Biochemist: What does the starting design look like, and how does it sit?

The target, a CHC2 zinc finger protein from Lachnospiraceae, or possibly one domain of it: MSVFDTVRENIPARKAFEHYGIRVNRNGMCSCPFHCDKHPSMKVDVRYYCFGCGEKGDAVDFVSKHFGLGLRDAAVKICEDFGLPCQSPGNMTYHPKAIPKALDDKLFQKTERYCFIVLSDYLHLLKRWKTEYAPVDETSKWHPYFVEALKEIDHVEYLLDTILYGNISDRAFLIADYGRKVILIERRLNELRSKN

The starting minibinder: MSLKEVIKKYLEDERDVEKLIDNVKNPKVKEKAEEELKKIKKAFKKVVKASSSGKMDFSTTKVRVKKLRAHLILLMATIEKNQ

Here is the predicted structure of the unmutated complex.
């Protein structure tokens, strides 16, 4: 179960709003924390929607925006603050959802495993770059690897969570639309490994 | 994404695999890739026929076509590794 699914199943947006100091009245309305608002304009229950500015999402989206965190860091913060279990997808082994009944299901699972392995290797590299190439002081120019790690870690973790825990529609969409990028990522990983 | 758009992306991927196969130098790799592509094309035609005849709804059709795109992705990766 992904950290995102753990939050979704246990923490409705209203609970997160109240925990983090946003007053929600008896009708499930609050002042929007994301735009200037004289009157309550945001409906909050399992998800939130602001009728004033159109901002919407679940508890993870709220904490992400409210605290300026990436989506995964926001989900981890919620799990830590509410005492829920969470695990990194990069440390997990791909497990097929079920024994395939058809050839196209078998090949799809093989493709998912391929994408998972490549993206997991890329995540490990990005996490190493985030540590190894972090600027040494406030005036240091940021190394391109450090910048890439900051930009890509959350997205790669989202992709890995989708492969592990997503429904068939989301997994099929991911593999169909991101599979070419996975091939390019593998090529780059191989090029980096071949440098002595 | 609409069924029309999903099918369009499938056809783009199919054409890209054809171009990749044309450039394969190893004749055994090329022959095997052509056989696999032929199987994918046959499966795609069956999915389209089932959808157009009303035997398959659009949501299921989209998922099946996306799975065939995944098979094309695996074929691209396999060709690149063995080329």
């Amino acid at each position: 179960m992904s950290v995102f699914d753990t939050v979704r199943e246990n923490i409705p947006a209203r609970k997160a709003f109240e925990h983090y100091g946003i007053r929600v009245n008896r009708n499930g309305m609050c002042s929007c924390p994301f735009h200037c608002d004289k009157h309550p304009s945001m409906k909050v229950d399992v998800r939130y929607y602001c009728f004033g500015c159109g901002e919407k999402g679940d508890a993870v989206d709220f904490v992400s925006k409210h605290f300026g965190l990436g989506l995964r860091d926001a989900a981890v913060k919620i799990c830590e603050d509410f005492g829920l279990p969470c695990q990194s997808p990069g440390n997990m082994t791909y497990h097929p959802k079920a024994i395939p009944k058809a050839l196209d299901d078998k090949l799809f699972q093989k493709t998912e495993r391929y994408c998972f392995i490549v993206l997991s290797d890329y995540l490990h590299l990005l996490k190493r770059w985030k540590t190894e190439y972090a600027p040494v002081d406030e005036t240091s120019k940021w190394h391109p690897y450090f910048v890439e790690a900051l930009k890509e870690i959350d997205h790669v973790e989202y992709l890995l969570d989708t492969i592990l825990y997503g429904n068939i529609s989301d997994r099929a969409f991911l593999i169909a639309d991101y599979g070419r990028k996975v091939i390019l990522i593998e090529r780059r990983l191989n090029e980096l490994r071949s440098k002595n | 994404m609409s069924l029309k758009e999903v099918i369009k992306k499938y056809l783009e991927d199919e054409r890209d695999v054809e171009k990749l196969i044309d450039n394969v130098k190893n004749p055994k790799v090329k022959e095997k890739a052509e056989e696999e592509l032929k199987k994918i094309k046959k499966a795609f035609k069956k999915v389209v026929k089932a959808s157009s005849s009303g035997k398959m709804d659009f949501s299921t059709t989209k998922v099946r076509v996306k799975k065939l795109r995944a098979h094309l992705i695996l074929l691209m990766a396999t060709i690149e590794k063995n080329q």

Structural biologist: Every structure and binding outcome here is computed, with no experiment behind it. The binder has 83 residues, so any residue numbered above 100 is the target's. The binder lays its third helix across a mostly helical surface, with Ala70 against the target's Phe108, Thr111 and Ile175. Along that helix, Lys67 forms a salt bridge with Asp105, Arg69 with Asp177, Glu80 with Arg187 and Lys81 with Glu186. From the first helix, Lys9 pairs with Asp177, and Asp13 and Asp16 with Arg180.

Biochemist: With isoleucine in place of Met1, how well does this binder bind?

Structural biologist: Less well than before, the prediction says. Met1, in a loop at the binder's tip, only grazes the target's Phe173 and Asp177. Isoleucine makes no lasting contact, and the binder shifts position. So faint a contact hardly explains the decline. The starting design remains the current lead.

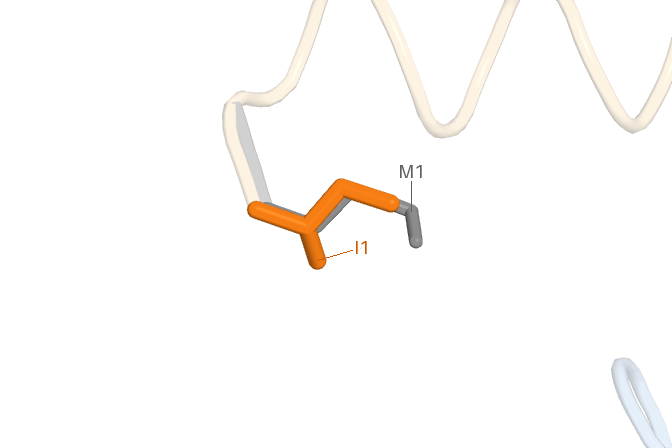
Isoleucine in place of Met1, with the old binder laid onto the new pose, the old side chain gray and the new one orange; target residues, blue in these close-ups, are too distant to appear. In every panel, a dashed line is a polar contact in that particular model; the discussion ignores those that don't recur across predictions.

Biochemist: How would tyrosine in place of Arg69 change engagement with the target?

Structural biologist: It is predicted to weaken it greatly. Besides pairing with Asp177, arginine rests against the target's Ala176 and hydrogen-bonds to its backbone. With tyrosine, the binder has no reliable placement. A rigid, neutral ring probably cannot reproduce those polar contacts, and the mutation is dropped.

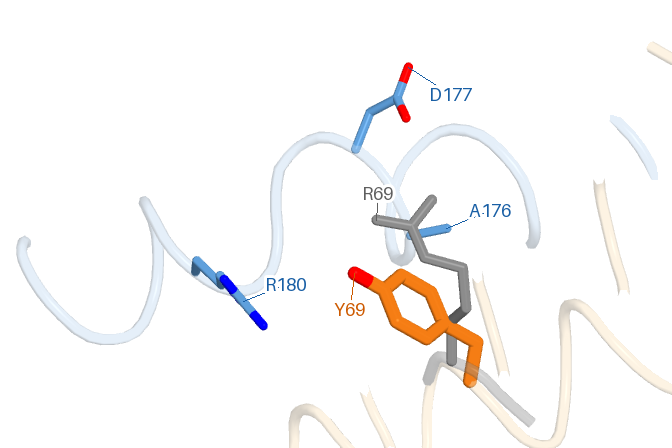
Tyrosine in place of Arg69, with the target's Ala176, Asp177 and Arg180.

Biochemist: Could threonine in place of Ile73 weaken the interaction?

Structural biologist: Yes, it likely weakens it severely. Ile73, on the third helix, covers the target's Gly179, and the threonine variant has no dependable docking position. Glycine has no side chain, so it leaves room for a partner to fill. I infer that threonine is too small and polar for that job. Isoleucine stays.

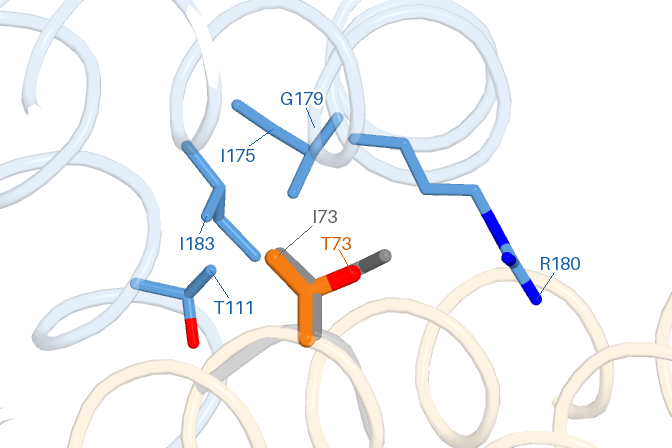
Threonine in place of Ile73, laid onto the earlier design's pose, with the target's Thr111, Ile175, Gly179, Arg180 and Ile183.

Biochemist: Before I put valine in place of Lys81 on the order sheet, does it hurt binding?

Structural biologist: Yes, predicted binding suffers badly, so it is not kept. Lys81 pairs with the target's Glu186 near the end of the third helix, whereas the valine variant's placement is uncertain. Valine is short, uncharged and poor at supporting helices, any of which could matter.

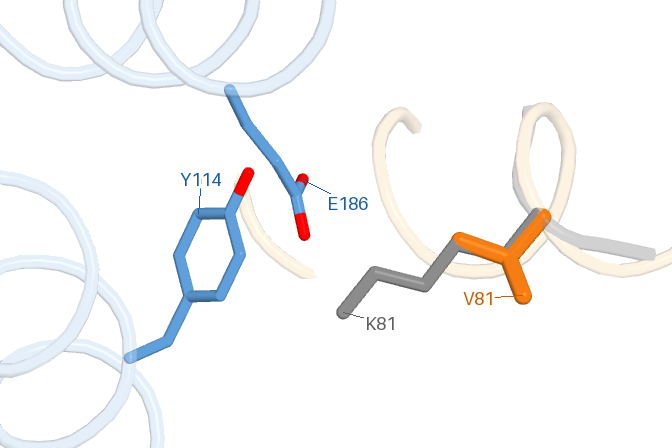
Valine in place of Lys81, laid onto the earlier design's pose, with the target's Tyr114 and Glu186.

Biochemist: Take alanine in place of Lys67, methionine in place of Arg69 and arginine in place of Lys81. This variant and the current lead bind about equally: true or false?

Structural biologist: False; the variant is predicted to bind worse. It removes the charges that pair with the target's Asp105 and Asp177, and alanine offers little surface to Phe108 and Ile168, which Lys67 touches. Arginine preserves the charge at 81. The modelled arrangement is too doubtful to read new contacts from, and no single mutation can be blamed. None is carried forward.

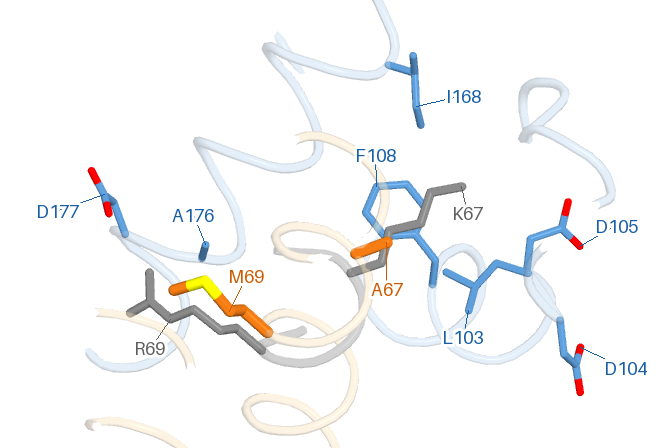
Alanine in place of Lys67 and methionine in place of Arg69, with target residues including Asp105, Phe108, Ile168, Ala176 and Asp177.

Biochemist: How well does it bind with serine in place of Arg64?

Structural biologist: Probably about as well as before, going by the prediction. Although position 64 is on the third helix, neither side chain keeps a consistent hold on the target here, so there seems little to lose. The current lead retains arginine.

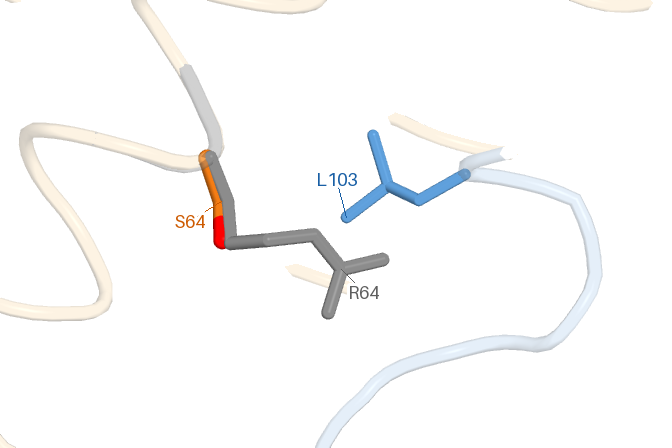
Serine in place of Arg64, with the old binder laid onto the new pose and the target's Leu103 drawn.

Biochemist: What would methionine in place of Lys67 do to engagement?

Structural biologist: It strengthens predicted engagement greatly. Methionine gives up the salt bridge but still lies against the target's Asp105, Phe108 and Ile168. The binder's His71 gains a hydrogen bond to Asp105, while Lys9 loses its pairing with Asp177. My reading is that a long, uncharged side chain suits the hydrophobic Phe108 and Ile168, and leaves Asp105 free for the histidine. This variant becomes the current lead.

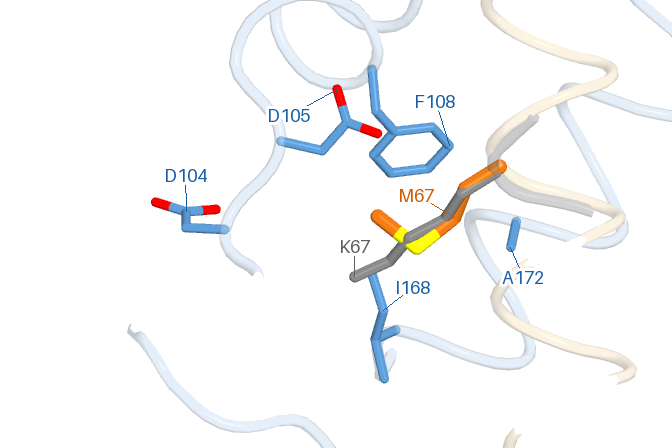
Methionine in place of Lys67, with the target's Asp104, Asp105, Phe108, Ile168 and Ala172.

Biochemist: Could tryptophan in place of Lys66, phenylalanine in place of Ile73 and aspartate in place of Glu80 together weaken the interaction?

Structural biologist: Unlikely; the prediction is that they strengthen it. Tryptophan meets the target's Ala172, Phe173 and Ala176, as lysine does, but with a broad aromatic face. Ile73 touches Thr111, Gly179 and Arg180 in the Met67 design; phenylalanine keeps the latter pair and trades Thr111 for Ile175 and Ala176. Aspartate preserves the bridge to Arg187. Elsewhere, the binder's Arg69 loses its salt bridge to Asp177, and Met76 leaves Arg180.

Large rings plausibly cover this stretch of alanines and glycine better, though the credit cannot be divided. All three mutations join Met67 in the current lead.

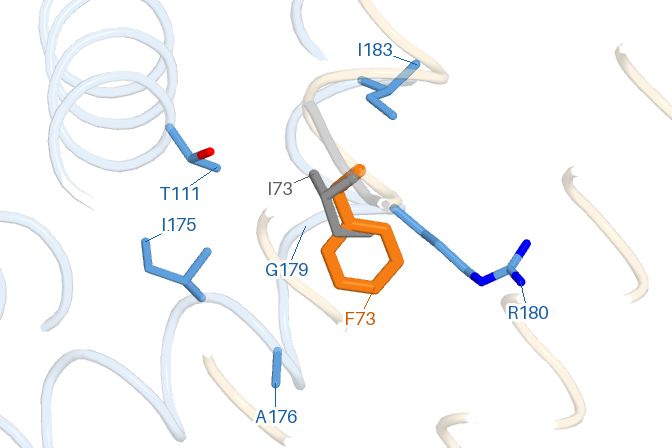
Phenylalanine in place of Ile73, with the target's Thr111, Ile175, Ala176, Gly179, Arg180 and Ile183.

Biochemist: Suppose I order phenylalanine in place of Trp66. Does that hurt binding?

Structural biologist: Yes, modelled binding suffers. Both rings touch the target's Ala172, Phe173 and Ala176, so the partners alone do not explain it. Tryptophan's larger surface may cover them more fully, and it stays.

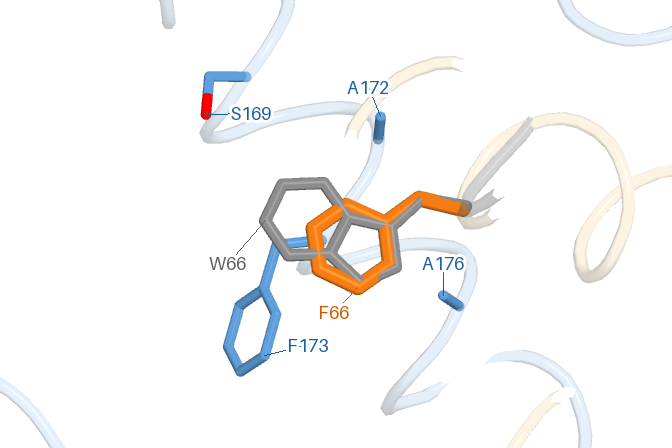
Phenylalanine in place of Trp66, with the old binder laid onto the new pose and the target's Ser169, Ala172, Phe173 and Ala176.

Biochemist: True or false: a variant with histidine in place of Ala43, lysine in place of Met67 and tyrosine in place of Leu74 about matches the current lead.

Structural biologist: False; its predicted binding is worse. His43, on the second helix, hydrogen-bonds to the target's Asp104, which His71 now also touches. Tyr74 adds Tyr114 to leucine's partners, Lys110 and Thr111. Lys67 regains its bridge to Asp105 and contact with Ile168. However, the binder loses the hydrogen bond from His71 to Asp105 and the backbone hydrogen bond between Ala70 and Thr111. Those losses may outweigh the additions, and the set is dropped.

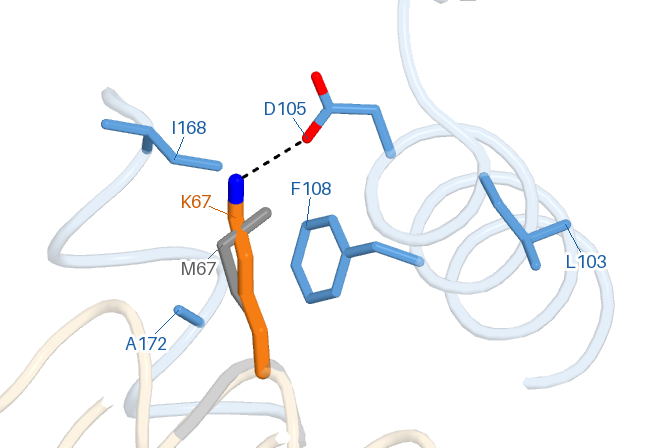
Lysine in place of Met67, with the target's Leu103, Asp105, Phe108, Ile168 and Ala172.

Biochemist: And how well does it bind with only histidine in place of Ala43?

Structural biologist: About as well as the current lead, by prediction. Like alanine, this histidine has no persistent target contact, so its bond to Asp104 apparently depends on the accompanying mutations. Alanine stays.

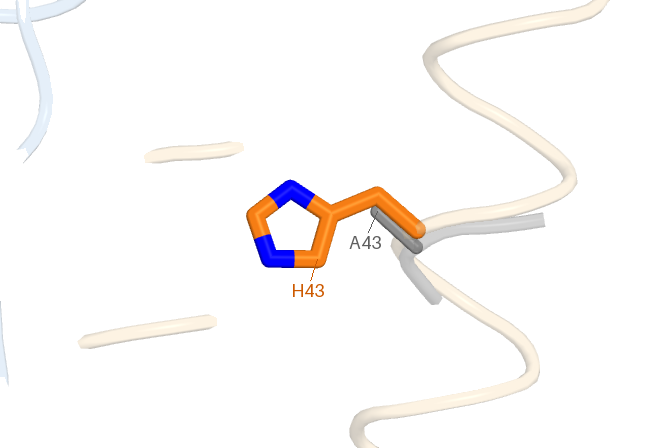
Histidine in place of Ala43, with no target residue near enough to draw.

Biochemist: How would lysine in place of Met67, isoleucine in place of Arg69 and arginine in place of Lys81 change engagement?

Structural biologist: They weaken it sharply in the prediction. Lys67 pairs with the target's Asp105, and the hydrogen bonds of Ala70 and His71 disappear again. Ile69 still touches Ala176 but cannot hydrogen-bond to its backbone as arginine does, though the binder's Lys9 picks up such a bond. Arg81 lacks the bridge to Glu186 and merely brushes Tyr114. The damage may well be cumulative, and nothing is kept.

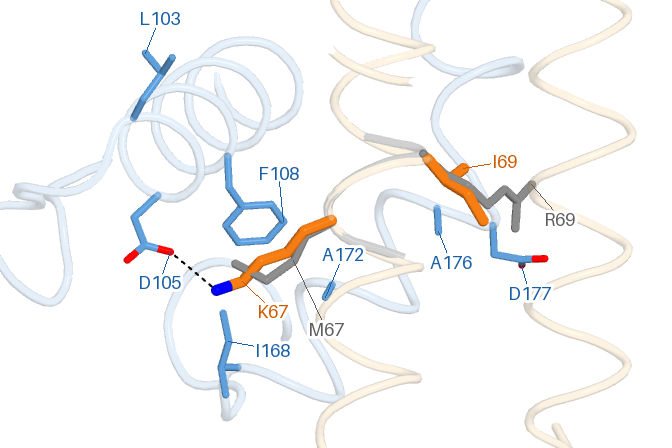
Lysine in place of Met67 and isoleucine in place of Arg69, with target residues including Asp105, Phe108, Ile168, Ala176 and Asp177.

Biochemist: Could glutamine in place of Ser59, lysine in place of Met67 and arginine in place of Lys81 weaken the interaction?

Structural biologist: Yes, they are expected to weaken it. Gln59, on the third helix, hydrogen-bonds to the target's Ser169, where serine has no stable contact. Arg81 keeps the Glu186 bridge this time and leans on Tyr114. But Lys67 takes Asp105, and His71 loses its bond there. The milder decline with Arg69 intact hints that replacing it is costly, although other differences blur the comparison. The current lead stands.

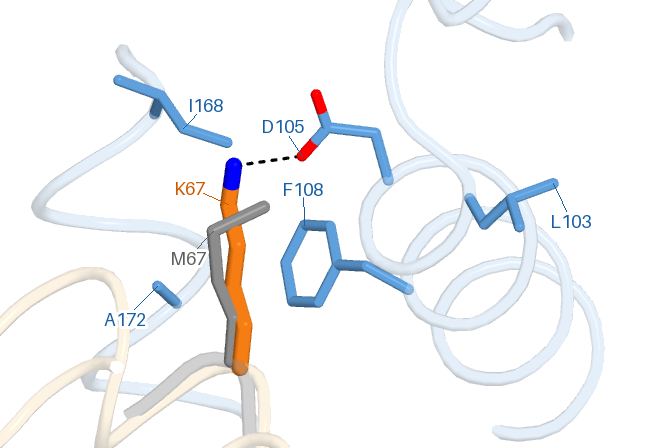
Lysine in place of Met67, with the target's Leu103, Asp105, Phe108, Ile168 and Ala172.

Biochemist: Before I order glutamate in place of Asp13, glutamate in place of Phe73 and glutamine in place of Leu74, do they hurt binding?

Structural biologist: Yes, computed binding falls steeply, and the variant has no trustworthy placement. Position 13 keeps the negative charge that pairs with the target's Arg180. Position 73 swaps the ring over Ile175, Ala176 and Gly179 for a charge, while 74 turns polar beside Lys110 and Thr111. I suspect the lost hydrophobic cover, consistent with threonine at 73, but these mutations are not separated. All are dropped.

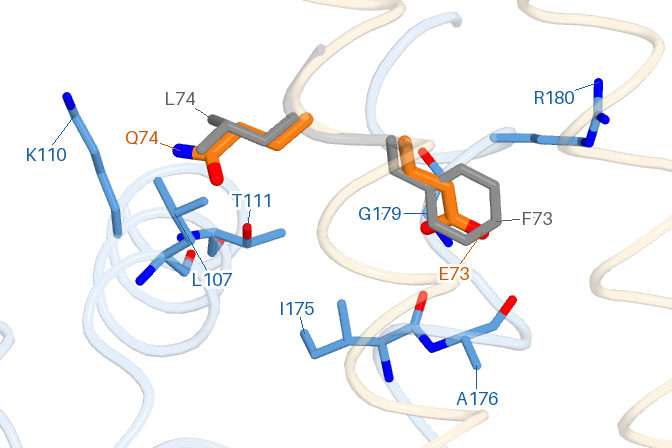
Glutamate in place of Phe73 and glutamine in place of Leu74, laid onto the earlier design's pose, with target residues including Lys110, Thr111, Ile175, Ala176 and Gly179.

Biochemist: Claim: with just lysine in place of Met67, the variant and the current lead bind about equally. True or false?

Structural biologist: False; the variant is predicted to bind worse. Lysine recovers the salt bridge to the target's Asp105 and touches Ile168 as well as Phe108, yet the hydrogen bonds from Ala70 to Thr111 and from His71 to Asp105 both go. This mutation alone therefore lowers predicted binding, and could account for much of the decline in the combinations containing it. Methionine stays.

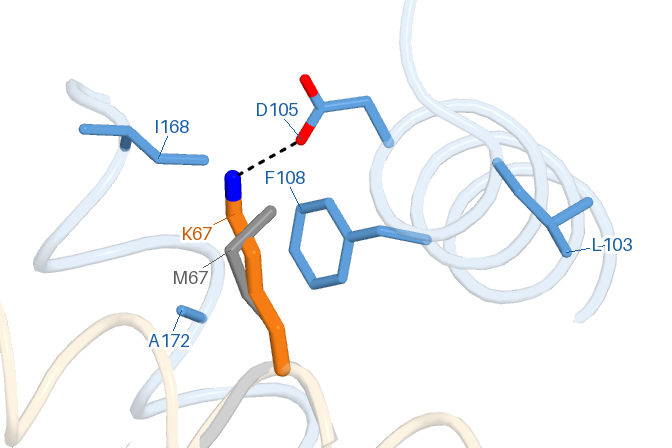
Lysine in place of Met67, with the target's Leu103, Asp105, Phe108, Ile168 and Ala172.

Biochemist: Which design comes out best overall?

Structural biologist: The one with methionine in place of Lys67, tryptophan in place of Lys66, phenylalanine in place of Ile73 and aspartate in place of Glu80. It is predicted to bind far better than the start, with a confidently modelled interface.

Its sequence is: MSLKEVIKKYLEDERDVEKLIDNVKNPKVKEKAEEELKKIKKAFKKVVKASSSGKMDFSTTKVRVWMLRAHLFLLMATIDKNQ

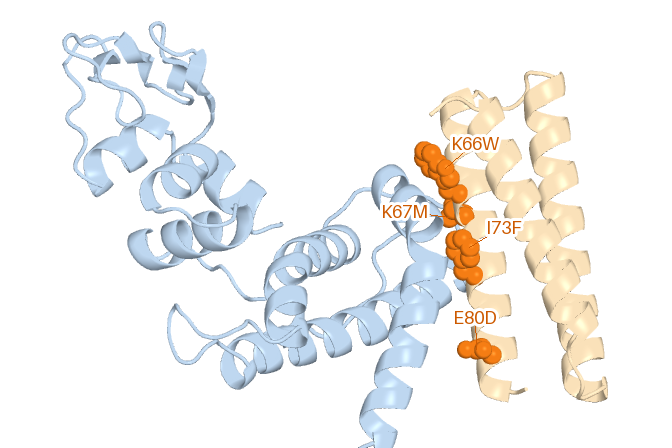
The whole final complex, with the target pale blue, the binder pale orange and the side chains that differ from the start as orange spheres.

Biochemist: So what does this target want from a binder?

Structural biologist: The predictions favor a helix with a hydrophobic middle and charged flanks. The clearest preference is methionine at binder position 67, against the target's Phe108, with His71 hydrogen-bonding to Asp105. They also favor tryptophan at 66 over Ala172, Phe173 and Ala176, and a large nonpolar residue at 73 over Gly179, though phenylalanine's advantage there is seen only in combination. Ala70 and Leu74 complete the middle, around Thr111.

Around it, they favor Arg69 bonding to the backbone of Ala176 and Lys81 pairing with Glu186. The best design also sets acidic residues at 13 and 16 against Arg180, and at 80 against Arg187. The predictions argue against polar residues at 73, a smaller ring at 66, uncharged replacements at 69 or 81, and lysine at 67, even though it forms a salt bridge.